# Fitting an antibody to a charged helical surface

A surface crowded with lysines and carboxylates poses an awkward chemical problem. Water already solvates these groups well, so a binder that covers them must supply replacement partners while also fitting the nonpolar patches between them. Here the target is a lipase helper protein from Pseudopedobacter, possibly a single domain of it, and the binder is an antibody Fv.

Target sequence: MKRFFVTASLAMGLLMSAYAQDQKPAVKIPYYSQEFLDELKATPEQKAAINKLMDDFKAESKKVKANTALSEDEKKAEIAKLTKDRTAAYYKVLNEEQNQYIKTKRKQLATEATQTN

Starting antibody: VH: DVQLQESGPSLVKPSQTLSLTCSVTGDSITDDDWSWIRKFPGNRLEYMGYVEPDGDTYYNPSLKSRISITRDTSKNQYYLDLNSVTTEDTATYYCANKLLEYWGQGTLVTVSA VL: DIVLTQSPATLSVTPGNSVSLSCRASQSVRILLHWYQQKSHESPRLLIKAAAIRASGIPSRFSGSGSGTDFTLSINSVETEDFGMYFCQQDYGGQITFGGGTKLEIK

Predicted complex (target, then binder):
Amino acid sequence: MKRFFVTASLAMGLLMSAYAQDQKPAVKIPYYSQEFLDELKATPEQKAAINKLMDDFKAESKKVKANTALSEDEKKAEIAKLTKDRTAAYYKVLNEEQNQYIKTKRKQLATEATQTN
Amino acid sequence: DVQLQESGPSLVKPSQTLSLTCSVTGDSITDDDWSWIRKFPGNRLEYMGYVEPDGDTYYNPSLKSRISITRDTSKNQYYLDLNSVTTEDTATYYCANKLLEYWGQGTLVTVSA
Amino acid sequence: DIVLTQSPATLSVTPGNSVSLSCRASQSVRILLHWYQQKSHESPRLLIKAAAIRASGIPSRFSGSGSGTDFTLSINSVETEDFGMYFCQQDYGGQITFGGGTKLEIK
């Protein structure tokens, strides 16, 4: 069933919602994927900025994890701060229409998870 | 088309509490983090703090003993309280979202005896 | 706190000429550097976000560049409506600070 790959790609979100009985988390939005950035109609400049946000996050997280002066709780707190900053910057790179698209998609996914309980 | 409007007194006496309201239209205050910023005479801008939808706050350390930012989701408003003001708190006060994309018009507050 | 130093403090330009405004951070802010315009009796207006992304509705004569500690706002062919104050702002690590501003005035 070769056309099933396209249907499987579309149905993966629906199957994850319908198959939530195995207690796996709902499908997350793949914020940094090329496919999602294309879905948002991100410009080349926006894509470059978003890729740099991820590259910077990875570099800083690696430094935090390697810092022997930090306890494990301190490392976790620093990485949580880096994550929050990256998330804020991600939305700042996008325009209002793109941000609204994400808000709507998040609300849609949250509603579907509640209704499949 | 999100709009923000500051309201409150234009004159406050030293040692009193400065209290301002920001009214938000075109968006729910539960969908963003909301900020206060002030501009002193001489054009210096200072970020004061923000409140998250769940009521958690961040305050500029220089203000943290004097500042409170709260919200009322039923009125779609959020608030600034700045305690124990002095003439050095004379400024134009702005409300804005955390990302500083939407700003109110600003309100001048003069602290004077 | 991260200190943002803007230069020059005042920049006089004849309309039609191009200018560059500088913002230098005391430590790296990555790309988390933003530019605002404030004209007399108006609120600040976001021009450039994340070092180089024009905000919605901003004319293409405005552009930003830089990363780390050194950032530039460029205005190609300055128009009379462009004069006013320009501020940089950073939000790296949850610390939110503004530069001291550059006044752009007509020569």

All structures and outcomes below are computed, from predicted complexes scored at their interfaces, and none is measured. HC and LC denote the antibody's heavy and light chains, each numbered sequentially. Each trial modifies the baseline, the best design so far. The starting antibody has no reliably predicted binding position.

## Trial 1: HC Pro53 to Ser, LC Asp91 to Tyr

With HC Pro53 to Ser in CDR-H2 and LC Asp91 to Tyr in CDR-L3, the design is far superior by the score and becomes the baseline. A defined complex appears, with LC Tyr91 resting against target Ala88, while HC Ser53 makes no consistent contact. An aromatic ring plausibly suits alanine's methyl group better than a carboxylate does, but replacing proline could also reshape its loop, so the credit cannot be divided.

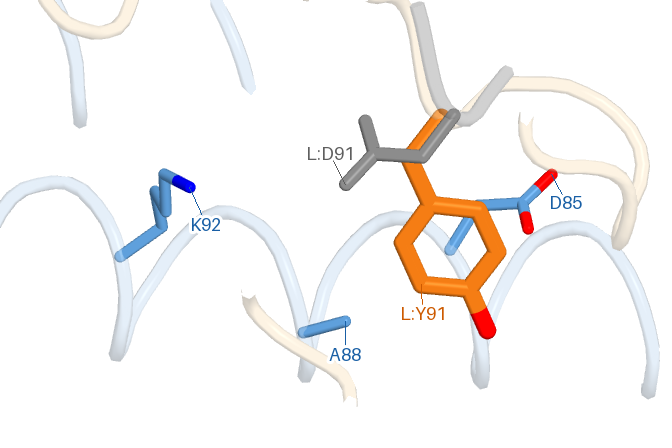
LC Asp91 to Tyr near target Asp85, Ala88 and Lys92, with the old side chain gray, the new one orange and target residues blue. Throughout, dashed lines are the polar contacts of just the one model drawn; some don't hold up in repeat predictions, and the text doesn't count them.

## Trial 2: LC Ile53 to Asp, LC Tyr92 to Thr

LC Ile53 to Asp with LC Tyr92 to Thr is far inferior by the score. The model no longer places the antibody reliably. In the baseline, LC Ile53 of CDR-L2 lies against target Glu45, Gln46 and Val93, while LC Tyr92 only grazes its neighbors. Aspartate would put negative charge beside a glutamate and a nonpolar valine, a likely penalty, although losing the ring may also matter.

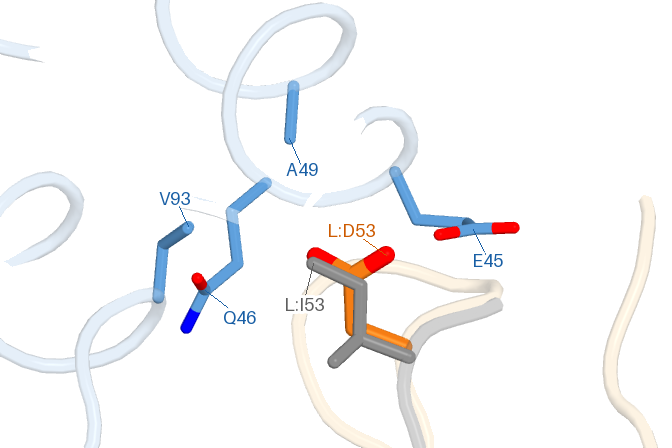
LC Ile53 to Asp, laid onto the earlier design's pose, with target Glu45, Gln46, Ala49 and Val93.

## Trial 3: LC Ile53 to Leu, LC Gly93 to Leu

Combining LC Ile53 to Leu and LC Gly93 to Leu proves superior by the score, and both carry forward. LC Leu53 keeps its nonpolar contact with target Glu45 and Val93. LC Leu93 retains glycine's backbone hydrogen bond to target Asp85, and LC Tyr92 gains one to target Glu60. The leucines may help by subtly adjusting the fit, since neither acquires a new partner.

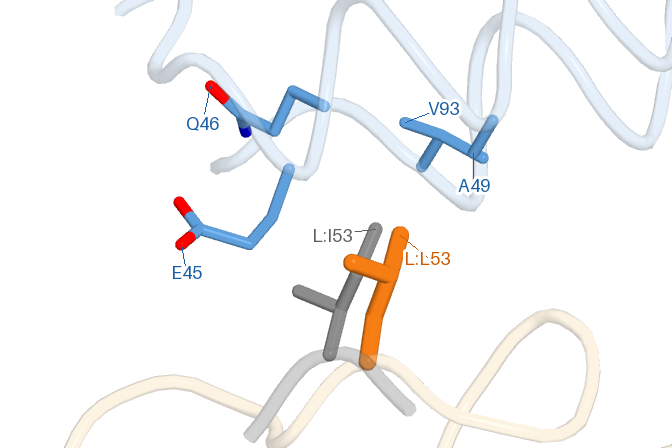
LC Ile53 to Leu with target Glu45, Gln46, Ala49 and Val93.

## Trial 4: HC Asp33 to Trp, HC Tyr102 to Val

The score rates HC Asp33 to Trp with HC Tyr102 to Val inferior to the baseline. Neither side chain at HC position 33, in CDR-H1, touches the target consistently. In CDR-H3, valine loses tyrosine's glancing contact with target Glu96. So small a difference does little to explain the decline.

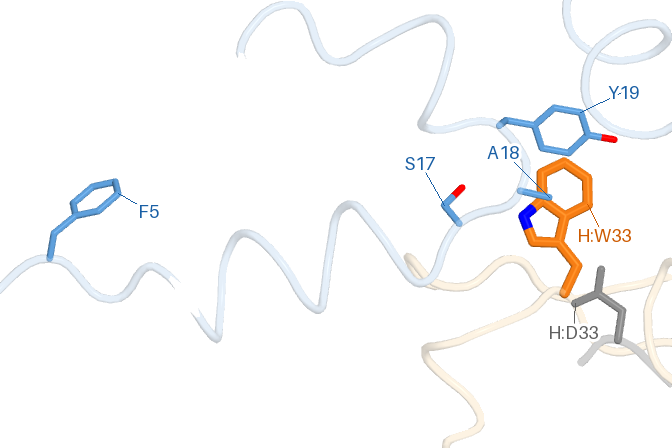
HC Asp33 to Trp with target Phe5, Ser17, Ala18 and Tyr19.

## Trial 5: LC His34 to Glu, LC Ser56 to Lys

LC His34 to Glu plus LC Ser56 to Lys leaves the design about level by the score, so the baseline stays. LC Glu34 adds a salt bridge to target Lys92, which histidine simply lay against, while LC Lys56 loses a faint contact with target Asn95. The antibody shifts, gaining contacts elsewhere but separating LC Tyr36 and Leu46 from target Lys92. The gains and losses appear to cancel.

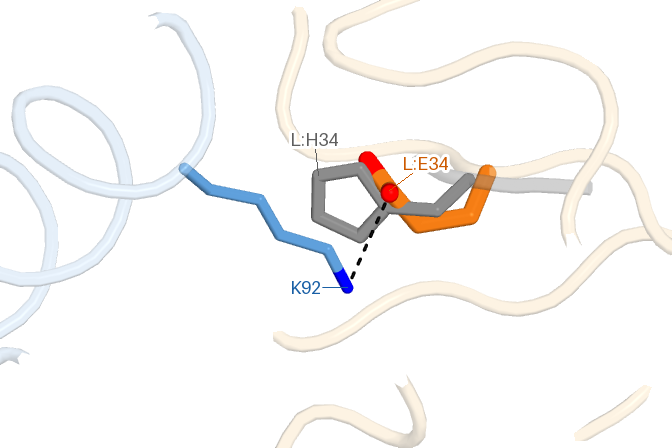
LC His34 to Glu with target Lys92.

## Trial 6: HC Leu99 to Met, LC Tyr92 to Arg

An inferior score follows HC Leu99 to Met and LC Tyr92 to Arg. In CDR-H3, methionine preserves leucine's contacts with target Ala88 and Lys92 but loses target Tyr91. LC Arg92 turns the hydrogen bond with target Glu60 into a salt bridge. An exposed ion pair often gains little over solvation, and this one may not repay the poorer nonpolar fit.

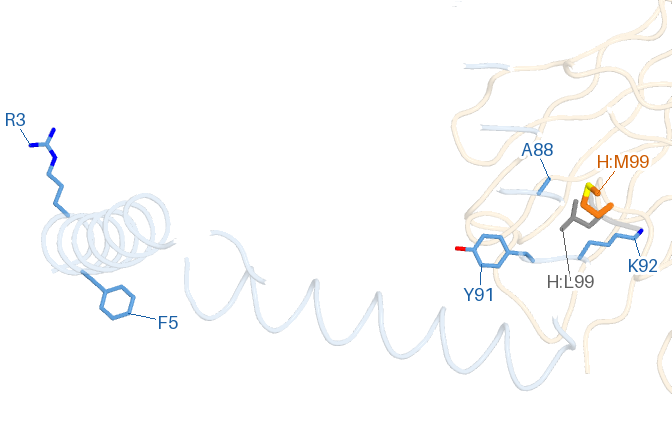
HC Leu99 to Met with target Arg3, Phe5, Ala88, Tyr91 and Lys92.

## Trial 7: HC Tyr102 to Gly, LC Ile31 to Asp

Changing HC Tyr102 to Gly and LC Ile31 to Asp makes the design inferior by the score. LC Ile31, in CDR-L1, covers target Lys52 and Leu53. Aspartate trades that packing for a salt bridge to the lysine, but also approaches target Asp56, which probably repels it. HC Gly102 loses the light touch on target Glu96 and may loosen its loop.

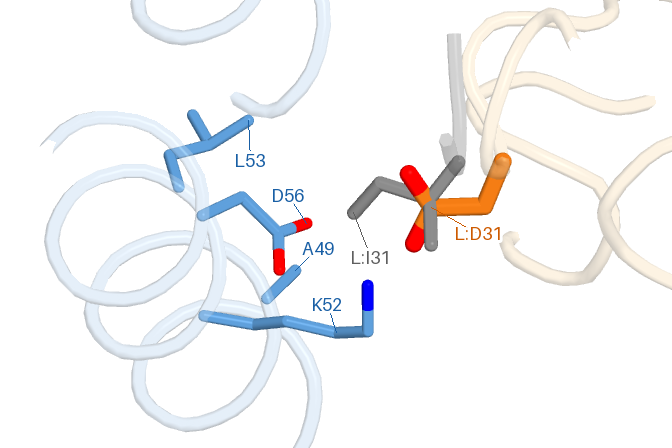
LC Ile31 to Asp with target Ala49, Lys52, Leu53 and Asp56.

## Trial 8: HC Asp27 to Trp, LC Ile31 to Tyr

HC Asp27 to Trp together with LC Ile31 to Tyr scores as far inferior. No dependable binding position remains. Tryptophan cannot reproduce the salt bridge from HC Asp27 to target Lys103, and tyrosine may be too bulky for isoleucine's place against target Lys52 and Leu53. Either substitution could be responsible.

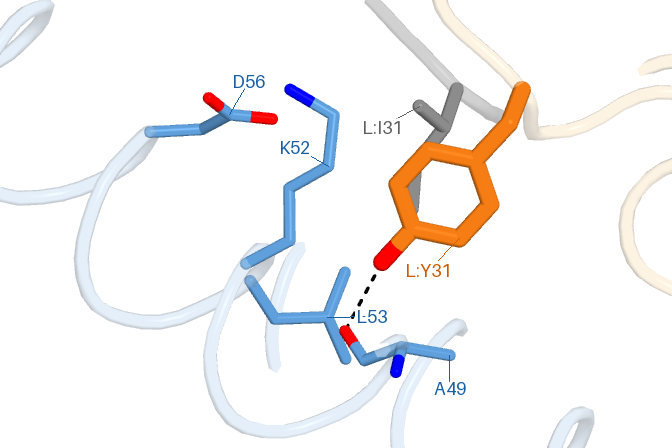
LC Ile31 to Tyr with target Ala49, Lys52, Leu53 and Asp56.

## Trial 9: HC Tyr58 to Asp, HC Glu101 to Asp

By the score, HC Tyr58 to Asp with HC Glu101 to Asp is superior, and the pair joins the baseline. HC Glu101 only skimmed target Tyr91 and Lys92, whereas the shorter aspartate forms a salt bridge with that lysine, suggesting better placement of the same charge. HC Asp58 just reaches target Lys84, where tyrosine made no regular contact. HC Asp32 and Asp33 also gain hydrogen bonds to target Tyr19 and Ser17, respectively, although LC Tyr92 loses its bond to target Glu60.

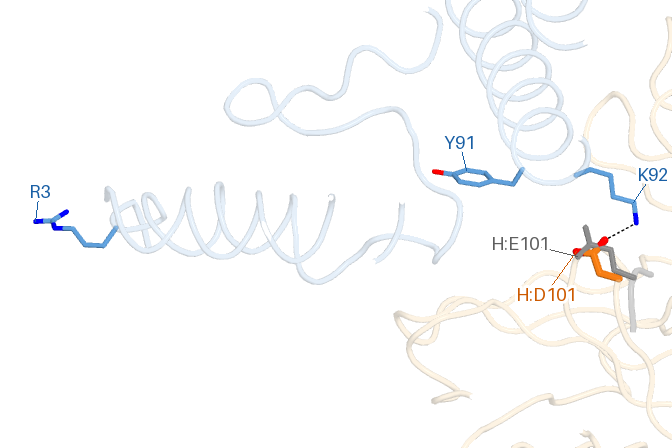
HC Glu101 to Asp with target Arg3, Tyr91 and Lys92.

## Trial 10: HC Asp31 to Ser, HC Asp33 to Tyr

The CDR-H1 pair HC Asp31 to Ser and HC Asp33 to Tyr is inferior by the score. Serine gives up a salt bridge to target Lys107 and a backbone hydrogen bond to target Lys103. Tyrosine loses aspartate's hold on the target's Ser17–Tyr19 loop, and the antibody shifts. Compact carboxylates seem well suited here, pairing with lysine and accepting hydrogen bonds from the loop.

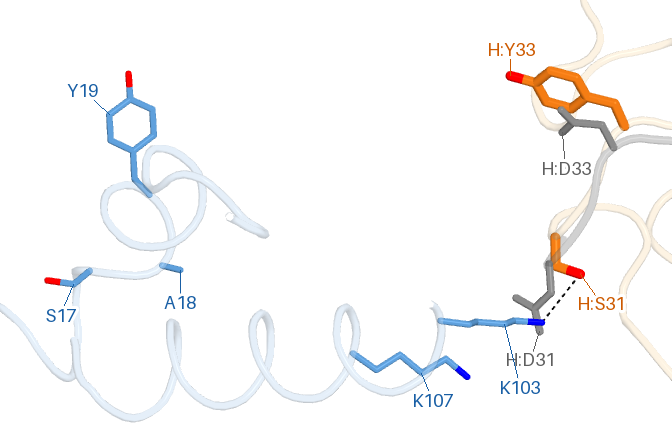
HC Asp31 to Ser and HC Asp33 to Tyr with target Ser17, Ala18, Tyr19, Lys103 and Lys107.

## Trial 11: LC Tyr91 to Asn, LC Leu93 to Phe

For LC Tyr91 to Asn with LC Leu93 to Phe, the score is far inferior. LC Asn91 loses the packing against target Ala88. LC Phe93 reaches a broad patch including target Phe57 and Leu82, but lacks the backbone hydrogen bond to target Asp85. The antibody moves, and HC Asp32 leaves target Tyr19. The new packing may come at the expense of the wider fit.

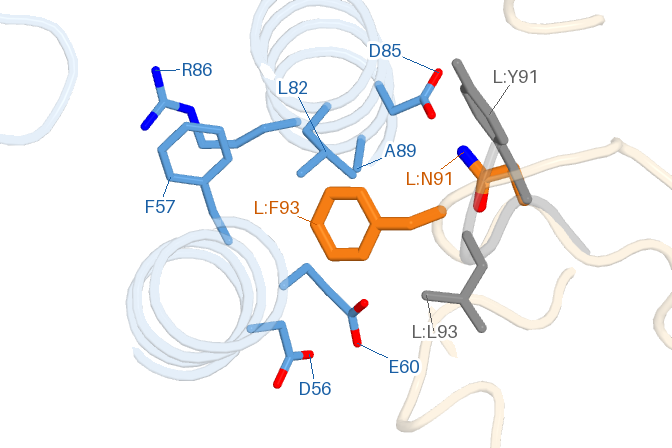
LC Leu93 to Phe and LC Tyr91 to Asn, with the old binder laid onto the new pose, near target Asp56, Phe57, Glu60, Leu82, Asp85, Arg86 and Ala89.

## Trial 12: HC Glu52 to Tyr, LC Val29 to Arg

Substituting HC Glu52 to Tyr and LC Val29 to Arg yields a far inferior design by the score. HC Glu52, in CDR-H2, touches target Ser17 and forms a salt bridge with target Lys84. Neutral tyrosine merely brushes that lysine, while LC Arg29 scarcely reaches target Glu60, a residue valine did not contact. The antibody shifts, plausibly because a charge anchor is gone.

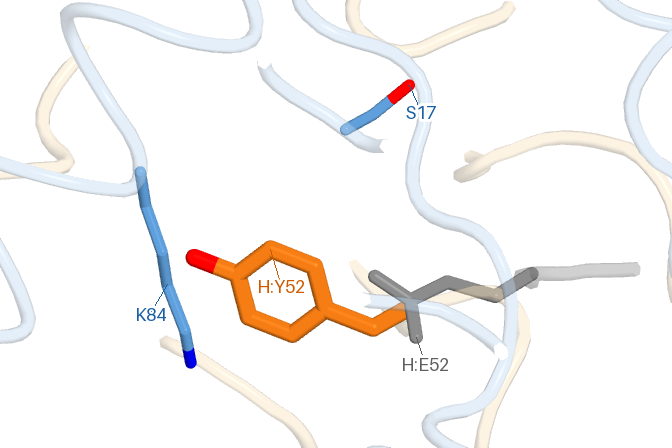
HC Glu52 to Tyr with target Ser17 and Lys84.

## Trial 13: LC His34 to Val, LC Leu93 to Tyr

LC His34 to Val alongside LC Leu93 to Tyr comes out far inferior by the score. Local contacts do not explain this: LC Val34 still touches target Lys92, and LC Tyr93 keeps the backbone bond to target Asp85 while adding a hydrogen bond to target Glu78 and packing against target Lys81 and Leu82. The cost may lie across the interface, where HC Asp32 and Asp33 lose bonds to the target loop.

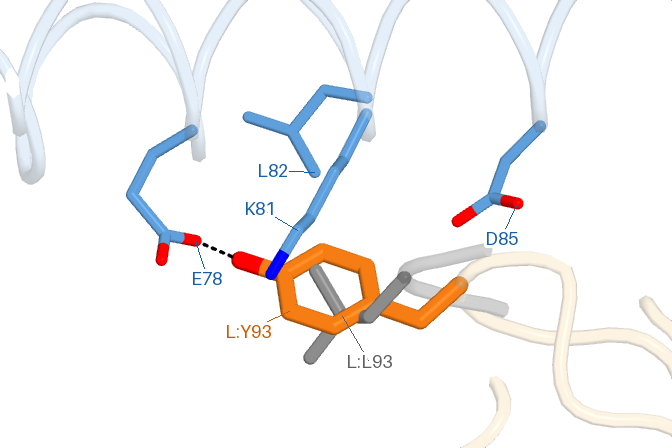
LC Leu93 to Tyr with target Glu78, Lys81, Leu82 and Asp85.

## Trial 14: HC Asp33 to Tyr, HC Leu99 to Asn

With HC Asp33 to Tyr and HC Leu99 to Asn, the design ranks inferior by the score. HC Tyr33 again misses the target loop. HC Asn99 gains a hydrogen bond to the backbone of target Ala88 but loses leucine's packing against target Tyr19 and Tyr91. As with methionine, contact with target Tyr91 disappears, suggesting that shape matters alongside hydrophobicity.

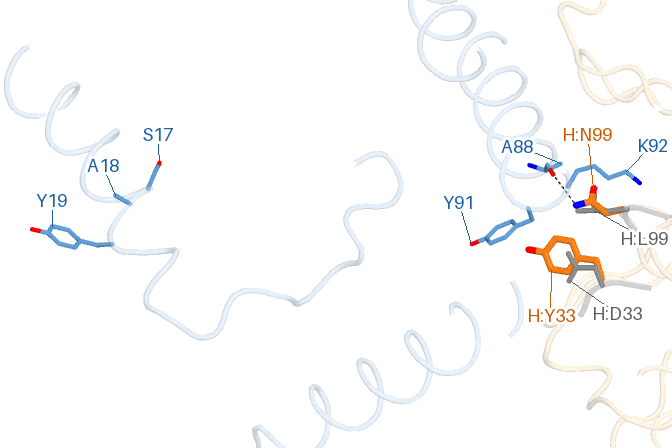
HC Leu99 to Asn and HC Asp33 to Tyr with target Ser17, Ala18, Tyr19, Ala88, Tyr91 and Lys92.

## Trial 15: HC Asp32 to Asn, HC Leu99 to Ile

HC Asp32 to Asn with HC Leu99 to Ile is roughly equivalent by the score, and the baseline stands. HC Ile99 keeps target Ala88, Tyr91 and Lys92 covered, though not Tyr19. HC Asn32 loses the hydrogen bond to target Tyr19 and the salt bridge to target Lys103, but HC Asp27 picks up that lysine, perhaps compensating. HC Asp33 also releases the loop, so lost loop contacts alone probably do not explain the earlier declines.

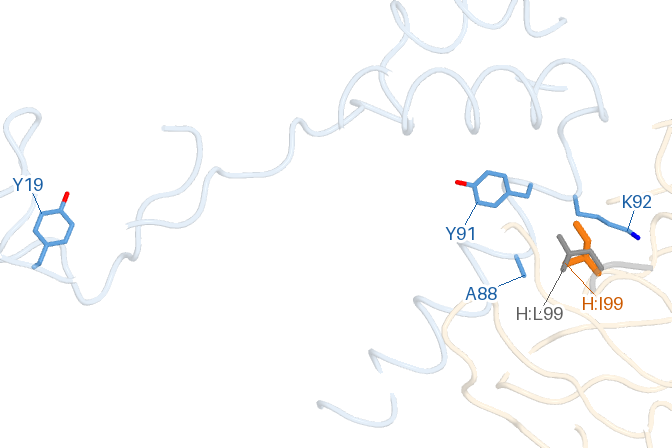
HC Leu99 to Ile with target Tyr19, Ala88, Tyr91 and Lys92.

## What this target wants from a binder

The best design comes from trial 9. It has a confidently predicted interface and is far superior to the start by the score, carrying HC Ser53, Asp58 and Asp101 with LC Leu53, Tyr91 and Leu93.

Final antibody: VH: DVQLQESGPSLVKPSQTLSLTCSVTGDSITDDDWSWIRKFPGNRLEYMGYVESDGDTDYNPSLKSRISITRDTSKNQYYLDLNSVTTEDTATYYCANKLLDYWGQGTLVTVSA VL: DIVLTQSPATLSVTPGNSVSLSCRASQSVRILLHWYQQKSHESPRLLIKAAALRASGIPSRFSGSGSGTDFTLSINSVETEDFGMYFCQQYYLGQITFGGGTKLEIK

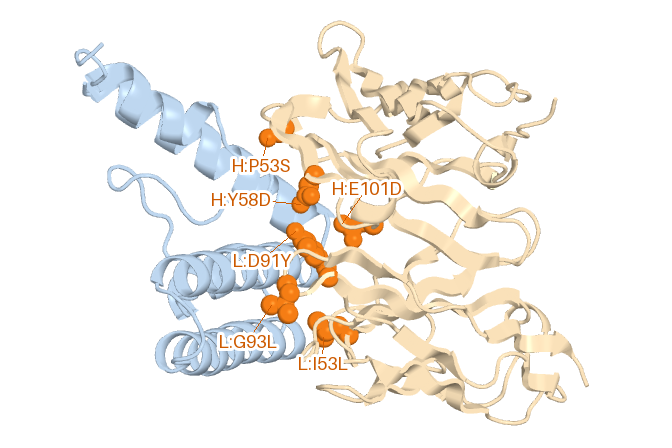
The final complex, with the target pale blue, the binder pale orange and side chains that differ from the start as orange spheres.

The predictions favor enclosing target Lys92, with a carboxylate at HC 101, hydrogen bonds from HC Leu99's backbone and LC Tyr36, and packing from LC His34 and Leu46. Around it they favor branched nonpolar side chains at HC 99, LC 31 and LC 53, and tyrosine at LC 91 against target Ala88. The CDR-L3 backbone supplies hydrogen bonds to target Asp85.

On the heavy chain, the predictions favor acids facing lysines: HC Glu52 for target Lys84, HC Asp31 for target Lys107, and HC Asp27 or Asp32 for target Lys103. Small polar residues at HC 33, 53 and 54 meet the target's Leu15–Tyr19 loop.

Because substitutions come in pairs, individual preferences remain inferences. Still, the predictions argue against aspartate at LC 31 or LC 53, near target acids, against aromatic rings at HC 33, HC 52, LC 31 or LC 93, and against shrinking HC Tyr102. They favor a new salt bridge or larger side chain only where the surrounding fit survives.